Designing an antibody against an Asticcacaulis DUF3144 protein

The starting design is an antibody Fv, a pair of heavy-chain and light-chain variable domains, with no reliably predicted position on its target, a DUF3144 domain-containing protein from Asticcacaulis. All structures and binding effects here come from computation, not laboratory tests.

Target: MTTPTITNEVFRQMAADHIDLTNSHAHKSSIGEAGGALLQAATRYTAFSCAAQSADKTQFLAARKLNVDQLTAQFRELLLSHYDDFGDNYETYLK

Starting design: VH: QVQLQQSGAELVKPGASVKLSCKASGYIFTDYFINWVRQRPEQGLEWIGWIDPEDGDTQYNEKFKGKATLTTDTSSSTAYMQLSRLTSEDSAVYFCARGIIGAPMDYWGQGTLVTVSA VL: DIVMTQSPATLSVTPGDRVSLSCRASQSINNFLHWYQQKSHESPRLLIKYALMLQSGIPSRFSGSGSGSDFTLSINSVEPEDVGVYYCQNAYTYTTTFGAGTKLELK

A model of the two together, with the target as the first chain:
């Protein structure tokens, strides 16, 4: 495998693919259920990523508080940013 | 329209203290930390510390412990930094910037020039 | 403590050049790496967050790549207004550190 190097365009498309899948689930169920499933998947994969990037189990466990605090703060900042975007564009996005 | 408005330039003598202010508007003040960053002439950025306006919790760069004291007044949406026992090494521009742990500093104040001169 | 090393210290370019600025952390910081631009006599401006994410309002010629300890800021076609100093920031720990900066200037 080559060293991972992706462009912003590729990154945005990866995120859009997840949203497209979530929308298809919501169509068959509900926005709330699909959103819940997405959050479950995201948190599970994030924990896997922390484990996979640790040198060993001891390092993984020692970094628990720092990683959880940092990733929670990241999630909060991103959610606030998106929440504000939906607020600023509510009529356009939700008509 | 997030805005961080910093207080005006300071000219002070060695040994004095100064209190800089950073007034926030356009967002919920307690939702974000305020960071303080020093930039000496022709130098890079040095992080001083952050304060959480929600509970007053702080974290300092070890270099600035004893030099800088961070406080907030949530009723006026204003963060403060007091710099004590000033020397010529403290002459710099001081920025405030919004952010939380792990997040970027997405909005910055305009900076306050502090000049320490005999 | 985590040391951030930026290279080169100065980069002289011609408009239209593709350039890459390096930032290396002394240990893994995952994706908690942010990039800033500071033009002369201005406050820093956020360009890229979490190594890869372009900040709203930043031109698409800017991009970030990397993870762990090796990060790159790229400008695919430099414009004259891109002159300034570029800083990377480690935000992984409860404290933070900046790199020393890369000065981008015109030839």
């Amino acid at each position: 495998m080559t060293t991972p190097t992706i462009t912003n365009e590729v990154f945005r498309q990866m995120a859009a693919d997840h949203i497209d899948l979530t929308n298809s689930h919501a169509h068959k169920s509900s926005i709330g259920e699909a959103g819940g499933a997405l959050l479950q998947a995201a948190t599970r994969y994030t924990a896997f990523s922390c484990a996979a990037q640790s040198a060993d189990k001891t390092q993984f466990l020692a970094a628990r508080k720092l990683n959880v605090d940092q990733l929670t703060a990241q999630f909060r900042e991103l959610l606030l940013s998106h929440y504000d975007d939906f607020g600023d564009n509510y009529e356009t996005y939700l008509k | 329209q997030v805005q961080l408005q910093q207080s005006g330039a300071e000219l002070v003598k060695p040994g004095a203290s100064v209190k800089l202010s950073c007034k926030a508007s356009g967002y919920i003040f307690t939702d974000y930390f305020i960071n303080w960053v020093r930039q000496r002439p022709e130098q890079g950025l040095e992080w001083i510390g952050w304060i959480d306006p929600e509970d007053g919790d702080t974290q300092y760069n070890e270099k600035f412990k004893g030099k800088a004291t961070l406080t907030t007044d949530t009723s006026s949406s204003t963060a403060y930094m007091q710099l004590s026992r000033l020397t010529s090494e403290d002459s710099a521009v001081y920025f405030c910037a919004r952010g939380i742990i792990g997040a970027p500093m997405d909005y910055w104040g305009q900076g306050t020039l502090v000049t320490v001169s005999a | 403590d985590i040391v951030m090393t930026q290279s080169p210290a100065t980069l002289s370019v011609t408009p239209g050049d593709r350039v890459s600025l390096s930032c290396r952390a002394s240990q893994s910081i995952n994706n908690f790496l942010h990039w800033y631009q500071q033009k002369s006599h201005e406050s820093p401006r956020l360009l890229i967050k979490y190594a890869l994410m372009l900040q709203s309002g930043i031109p698409s010629r800017f991009s970030g790549s990397g993870s762990g300890s090796d990060f790159t800021l790229s400008i695919n076609s430099v414009e004259p207004e891109d002159v300034g100093v570029y800083y990377c920031q480690n935000a992984y720990t409860y404290t933070t550190t900046f790199g020393a900066g890369t000065k981008l200037e015109l030839k």

Numbering is sequential along each chain. Antibody residues are marked heavy-chain or light-chain; the others are the target's.

Q: What does heavy-chain F33->E + light-chain L52->I do, in CDR-H1 and CDR-L2, where contacts are so far undefined?

A: The design ranks better, and both substitutions carry forward. Light-chain I52 rests against F11, a natural hydrophobic pairing, while heavy-chain E33 finds no consistent partner. Neither can be credited alone.

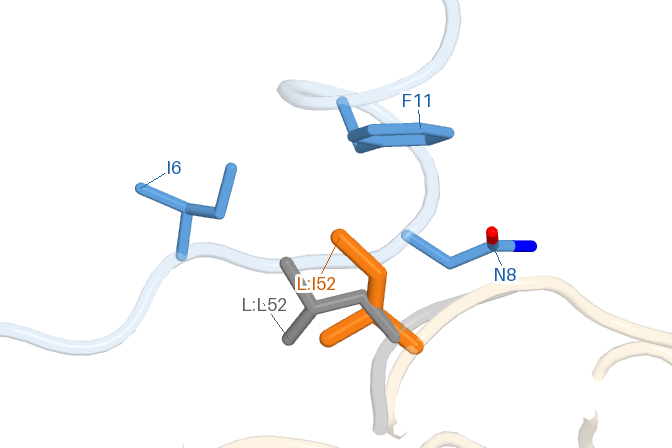
Light-chain L52->I near target I6, N8 and F11, with old side chains gray, new ones orange and the target blue. Here and below, any dashes link polar atoms that lie close in one sampled model; some don't hold up in repeat predictions, and the text doesn't count them.

Q: Light-chain F32 (CDR-L1) touches Q70 and L71, while light-chain Y92 (CDR-L3) touches L66 and hydrogen-bonds to N67 and, through backbone, Q70. What about F32->Y + Y92->T?

A: The ranking hardly moves, and neither is kept. The tyrosine still meets Q70, which the threonine only grazes. A new light-chain T93 contact with D69 may help offset lost packing.

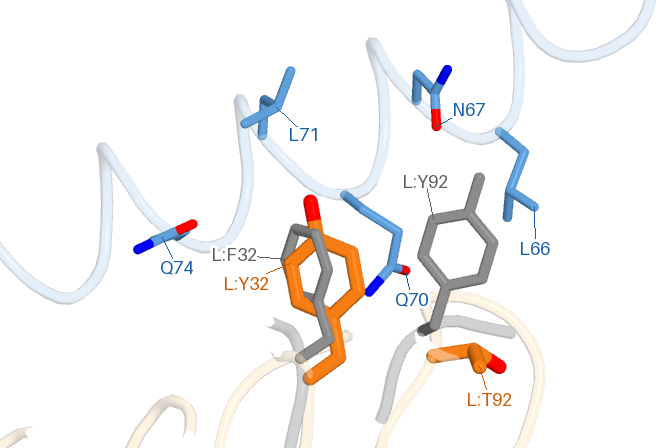
Light-chain F32->Y + Y92->T with target L66, N67, Q70, L71 and Q74.

Q: Light-chain Y50 (CDR-L2) lies against Q74 and L78 and hydrogen-bonds to E77; light-chain Y94 (CDR-L3) lies against L66 and D69, hydrogen-bonding to the latter. How does Y50->I + Y94->F fare?

A: It is a far poorer predicted binder, with no dependable placement. Both hydroxyls that bonded to acidic residues are gone, though either substitution could be responsible.

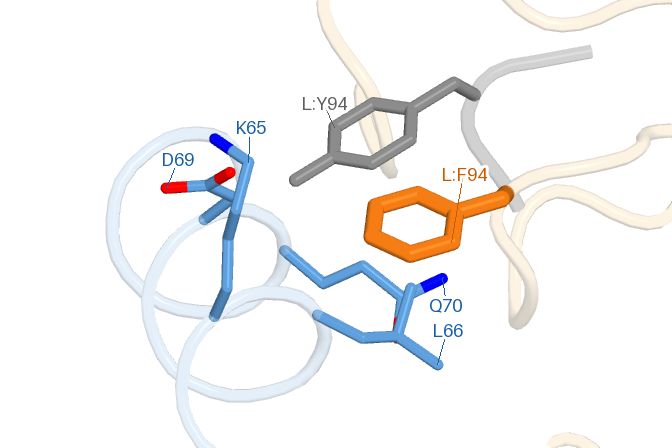
Light-chain Y94->F with target K65, L66, D69 and Q70.

Q: In CDR-H3, heavy-chain G102 grazes Q70 and heavy-chain A103 touches E77; light-chain F32 meets Q70 and L71. What follows from heavy-chain G102->F + heavy-chain A103->S + light-chain F32->Y?

A: The modelled interaction gets much stronger, and all three are kept. Heavy-chain F102 spreads over L66, D69, Q70 and A73, while the serine stays against E77 and the tyrosine against Q70. A ring covering helix surface that glycine could not reach is the likeliest contributor, though it is not tested alone.

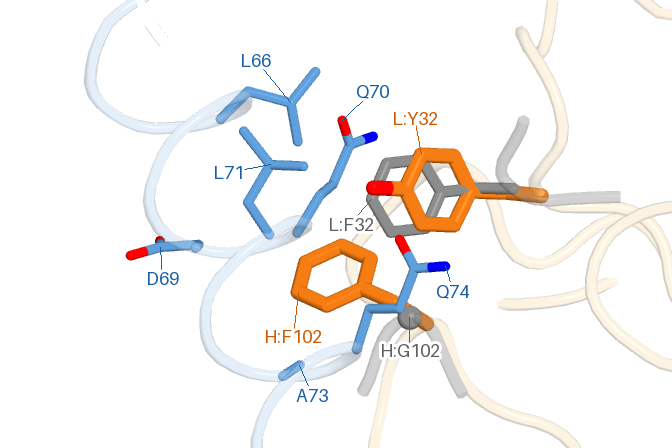
Light-chain F32->Y + heavy-chain G102->F with target L66, D69, Q70, L71, A73 and Q74.

Q: Light-chain Y50 now touches Q74 and bonds to E77, and light-chain L54 brushes N8. What happens with Y50->M + L54->R?

A: A large predicted loss results. The binder shifts: the methionine lies along A73, Q74 and E77, and the arginine skims S81. Heavy-chain D31 loses its salt bridge and backbone hydrogen bond to R76, which new bonds elsewhere apparently cannot replace.

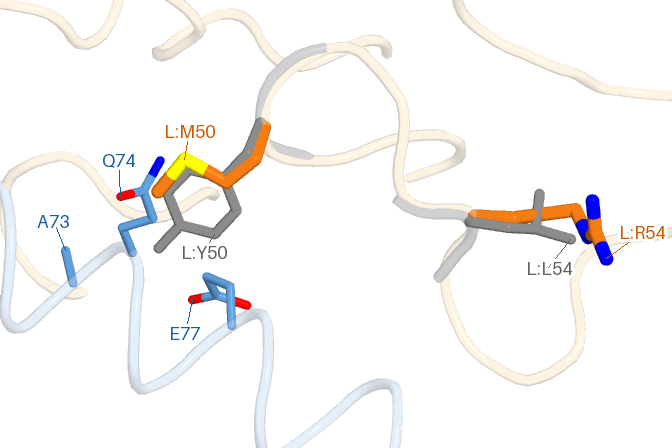
Light-chain Y50->M + L54->R with target A73, Q74 and E77, the old binder overlaid on the new pose.

Q: Light-chain M53 rests on F11, between those same two residues. How does light-chain Y50->W + M53->F + L54->T compare?

A: It ranks worse than the best design so far. The tryptophan meets Q74 and E77 without the hydrogen bond, the phenylalanine meets N8 and F11, and the threonine brushes N8. The bulkier rings may disturb their neighbours: light-chain K49 loses its salt bridge to E77, and light-chain I52 leaves I6.

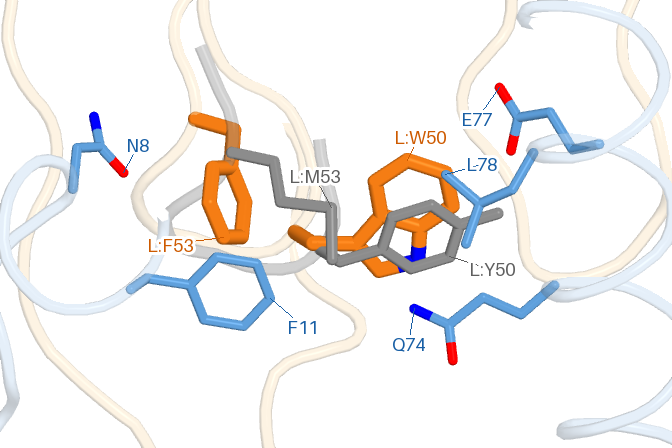
Light-chain Y50->W + M53->F with target N8, F11, Q74, E77 and L78.

Q: What does light-chain M53->H + Y94->S do, replacing residues that touch F11 and the L66/D69 patch, respectively?

A: It is predicted to destabilize the complex greatly, leaving the placement uncertain. Serine keeps a hydroxyl but probably lacks the reach to cover L66 and bond to D69; the histidine may also contribute.

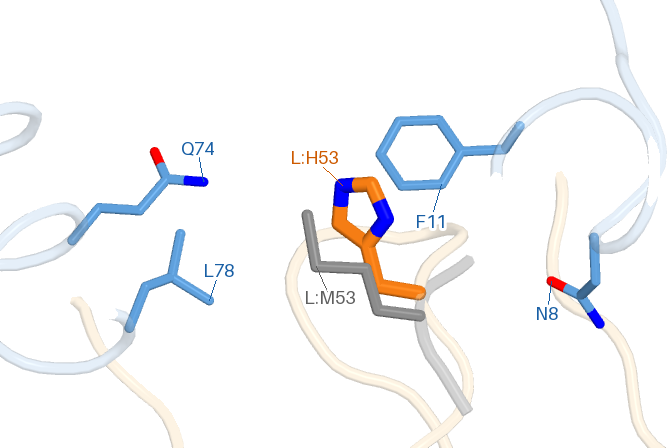
Light-chain M53->H with target N8, F11, Q74 and L78.

Q: Heavy-chain I28 (CDR-H1) has no regular partner, and light-chain I52 touches I6 and F11. What comes of heavy-chain I28->T + light-chain I52->L?

A: Predicted binding is essentially unchanged, and neither is adopted. The threonine stays out of contact and the leucine keeps both partners, suggesting that either hydrophobic isomer serves here.

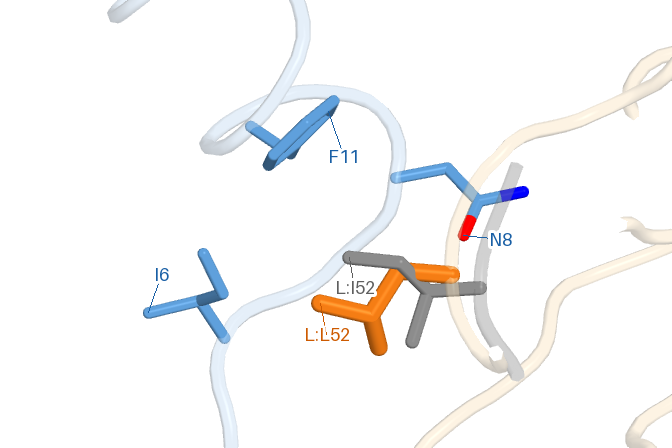
Light-chain I52->L with target I6, N8 and F11.

Q: Heavy-chain F102 covers the helix from L66 to A73, light-chain Y50 bonds to E77, and light-chain Y94 to D69. What of heavy-chain F102->L + light-chain Y50->R + light-chain Y94->W?

A: The design ranks far worse and has no trustworthy pose. Reshaping three aromatic contacts at once probably spoils the fit, but their shares cannot be separated.

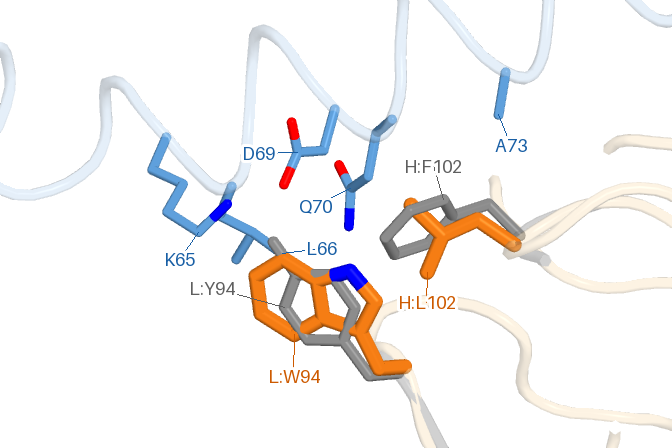
Heavy-chain F102->L + light-chain Y94->W with target K65, L66, D69, Q70 and A73.

Q: With light-chain Y50 on Q74 and E77 and light-chain M53 on F11, what does Y50->N + M53->K bring?

A: There is no clear predicted gain or loss, so the best design so far stands. The asparagine only skims Q74, while the lysine, presumably through its hydrocarbon stem, still meets F11. E77 loses its salt bridge to light-chain K49 but also its proximity to the like-charged heavy-chain D106, effects that may cancel.

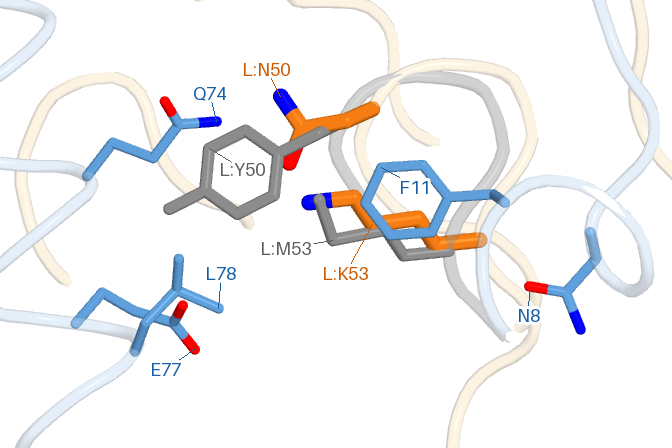
Light-chain M53->K + Y50->N with target N8, F11, Q74, E77 and L78.

Q: Heavy-chain P104 (CDR-H3) grazes E77, the hydrogen-bond partner of light-chain Y50. How does heavy-chain P104->G + light-chain Y50->F turn out?

A: It is a better predicted binder, and both are kept. The phenylalanine holds Q74, and the glycine makes no lasting contact. Heavy-chain S103 now hydrogen-bonds to E77, light-chain Y32 bonds to Q70, and heavy-chain D106 no longer crowds E77. A more flexible loop may allow this rearrangement.

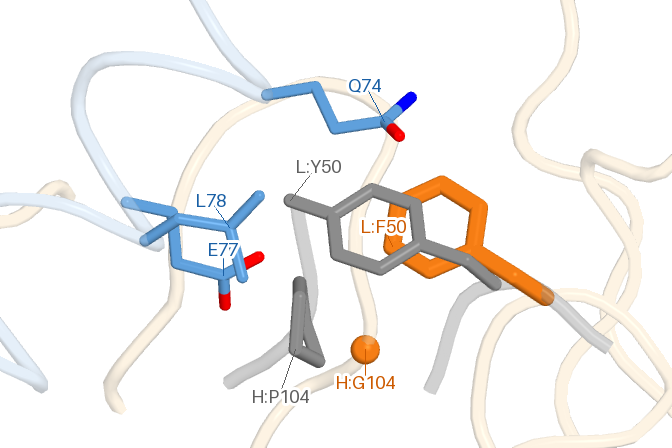
Light-chain Y50->F + heavy-chain P104->G with target Q74, E77 and L78.

Q: Heavy-chain I100 (CDR-H3) sits against A73 and E77, light-chain Y32 bonds to Q70, and light-chain I52 touches I6 and F11. What about heavy-chain I100->H + light-chain Y32->N + light-chain I52->N?

A: The modelled interaction gets much weaker, and the binder moves. The histidine hydrogen-bonds to R76, but heavy-chain D31 loses hold of R76 and L80. Both asparagines make only glancing contact, probably being too short or polar to replace the packing.

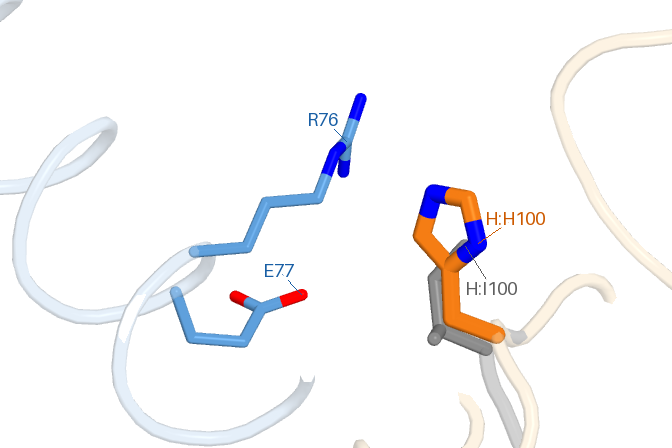
Heavy-chain I100->H with target R76 and E77, the old binder overlaid on the new pose.

Q: Heavy-chain E54 and D57 (CDR-H2) have no steady partners, while light-chain I52 meets I6 and F11. What does heavy-chain E54->K + heavy-chain D57->K + light-chain I52->L do?

A: It is predicted to destabilize the complex. Heavy-chain K54 comes near the positive R76, heavy-chain K57 stays out of contact, and the leucine only brushes I6 and N8. Since leucine was tolerated earlier, charge repulsion is the likelier cause.

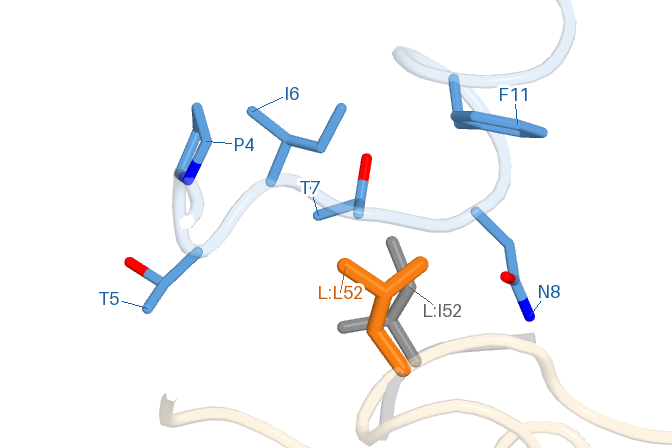
Light-chain I52->L with target P4, T5, I6, T7, N8 and F11.

Q: Heavy-chain F102 covers L66, D69, Q70 and A73, and light-chain F50 touches Q74. How does heavy-chain F102->T + light-chain F50->R fare?

A: The predicted loss is large, and no reliable pose emerges. Threonine probably covers too little of the helix, but the arginine could also be at fault, as it accompanied the earlier loss of heavy-chain F102 too.

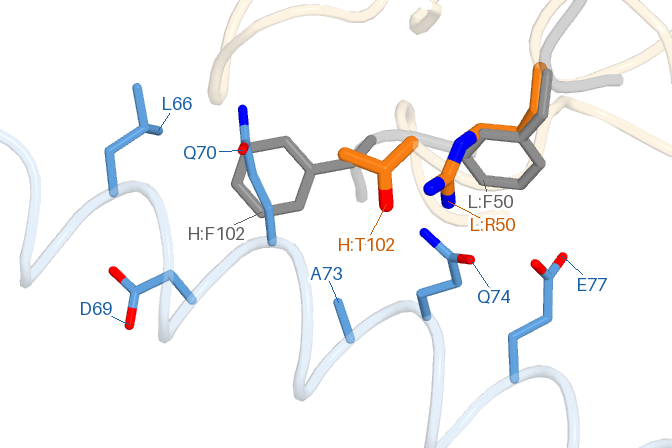
Heavy-chain F102->T + light-chain F50->R with target L66, D69, Q70, A73, Q74 and E77, overlaid on the earlier design's pose.

Q: What follows from heavy-chain I100->W + light-chain I52->T, where the isoleucines touch A73 and E77, and I6 and F11, respectively?

A: This design ranks far worse. The tryptophan meets A73 and R76, while the threonine only skims N8. Heavy-chain D31 loses its salt bridge, and both it and heavy-chain Y32 leave L80. The large ring may crowd this region while the other site loses hydrophobic contact.

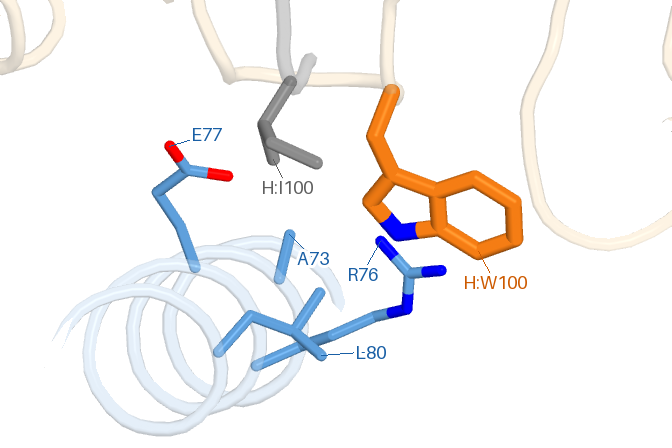
Heavy-chain I100->W with target A73, R76, E77 and L80.

Q: Heavy-chain S103 hydrogen-bonds to E77, and light-chain I52 rests on I6 and F11. What does heavy-chain S103->Y + light-chain I52->K do?

A: It is a much poorer predicted binder, without a settled position. Tyrosine may be too large for the serine's space, and lysine brings charge to a hydrophobic patch; either could explain it.

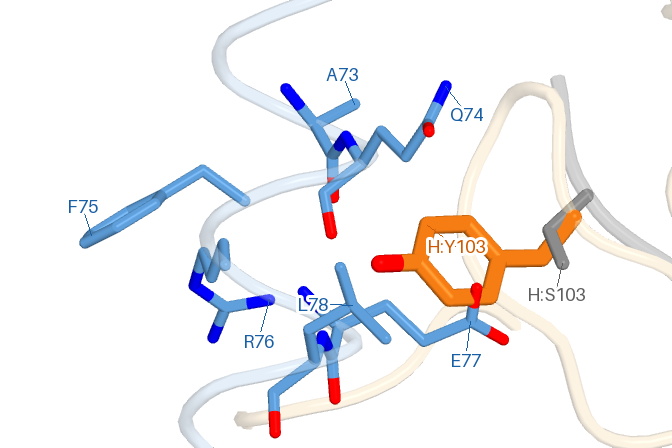
Heavy-chain S103->Y with target A73, Q74, F75, R76, E77 and L78, overlaid on the earlier design's pose.

The best design overall carries heavy-chain F33->E + G102->F + A103->S + P104->G and light-chain F32->Y + Y50->F + L52->I. It ranks far better than the start, with a confidently predicted interface.

Final design: VH: QVQLQQSGAELVKPGASVKLSCKASGYIFTDYEINWVRQRPEQGLEWIGWIDPEDGDTQYNEKFKGKATLTTDTSSSTAYMQLSRLTSEDSAVYFCARGIIFSGMDYWGQGTLVTVSA VL: DIVMTQSPATLSVTPGDRVSLSCRASQSINNYLHWYQQKSHESPRLLIKFAIMLQSGIPSRFSGSGSGSDFTLSINSVEPEDVGVYYCQNAYTYTTTFGAGTKLELK

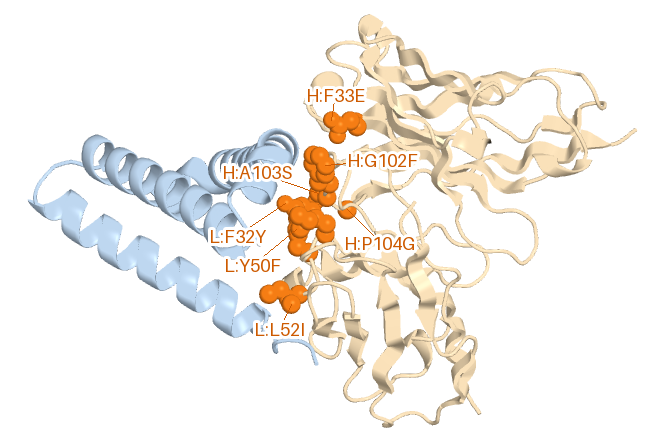
The final complex, target pale blue and binder pale orange, with substituted side chains as orange spheres.

The predictions favor covering the target's helical face from L66 to L80, along with the I6/F11 patch. Because substitutions came in groups, individual preferences are inferences. Along the helix, they favor phenylalanine at heavy-chain 102, isoleucine at heavy-chain 100, and tyrosines at light-chain 94 and 32 to bond with D69 and Q70. R76 pairs with acidic heavy-chain D31, and E77 with light-chain K49 and a small hydrogen-bond donor at heavy-chain 103. Phenylalanine suits light-chain 50, where a hydroxyl seems dispensable, and isoleucine or leucine suits light-chain 52.

The predictions argue against positive charge near R76, larger rings at heavy-chain 100 or 103, polar residues at light-chain 52, arginine at light-chain 50, and replacing heavy-chain F102 or light-chain Y94.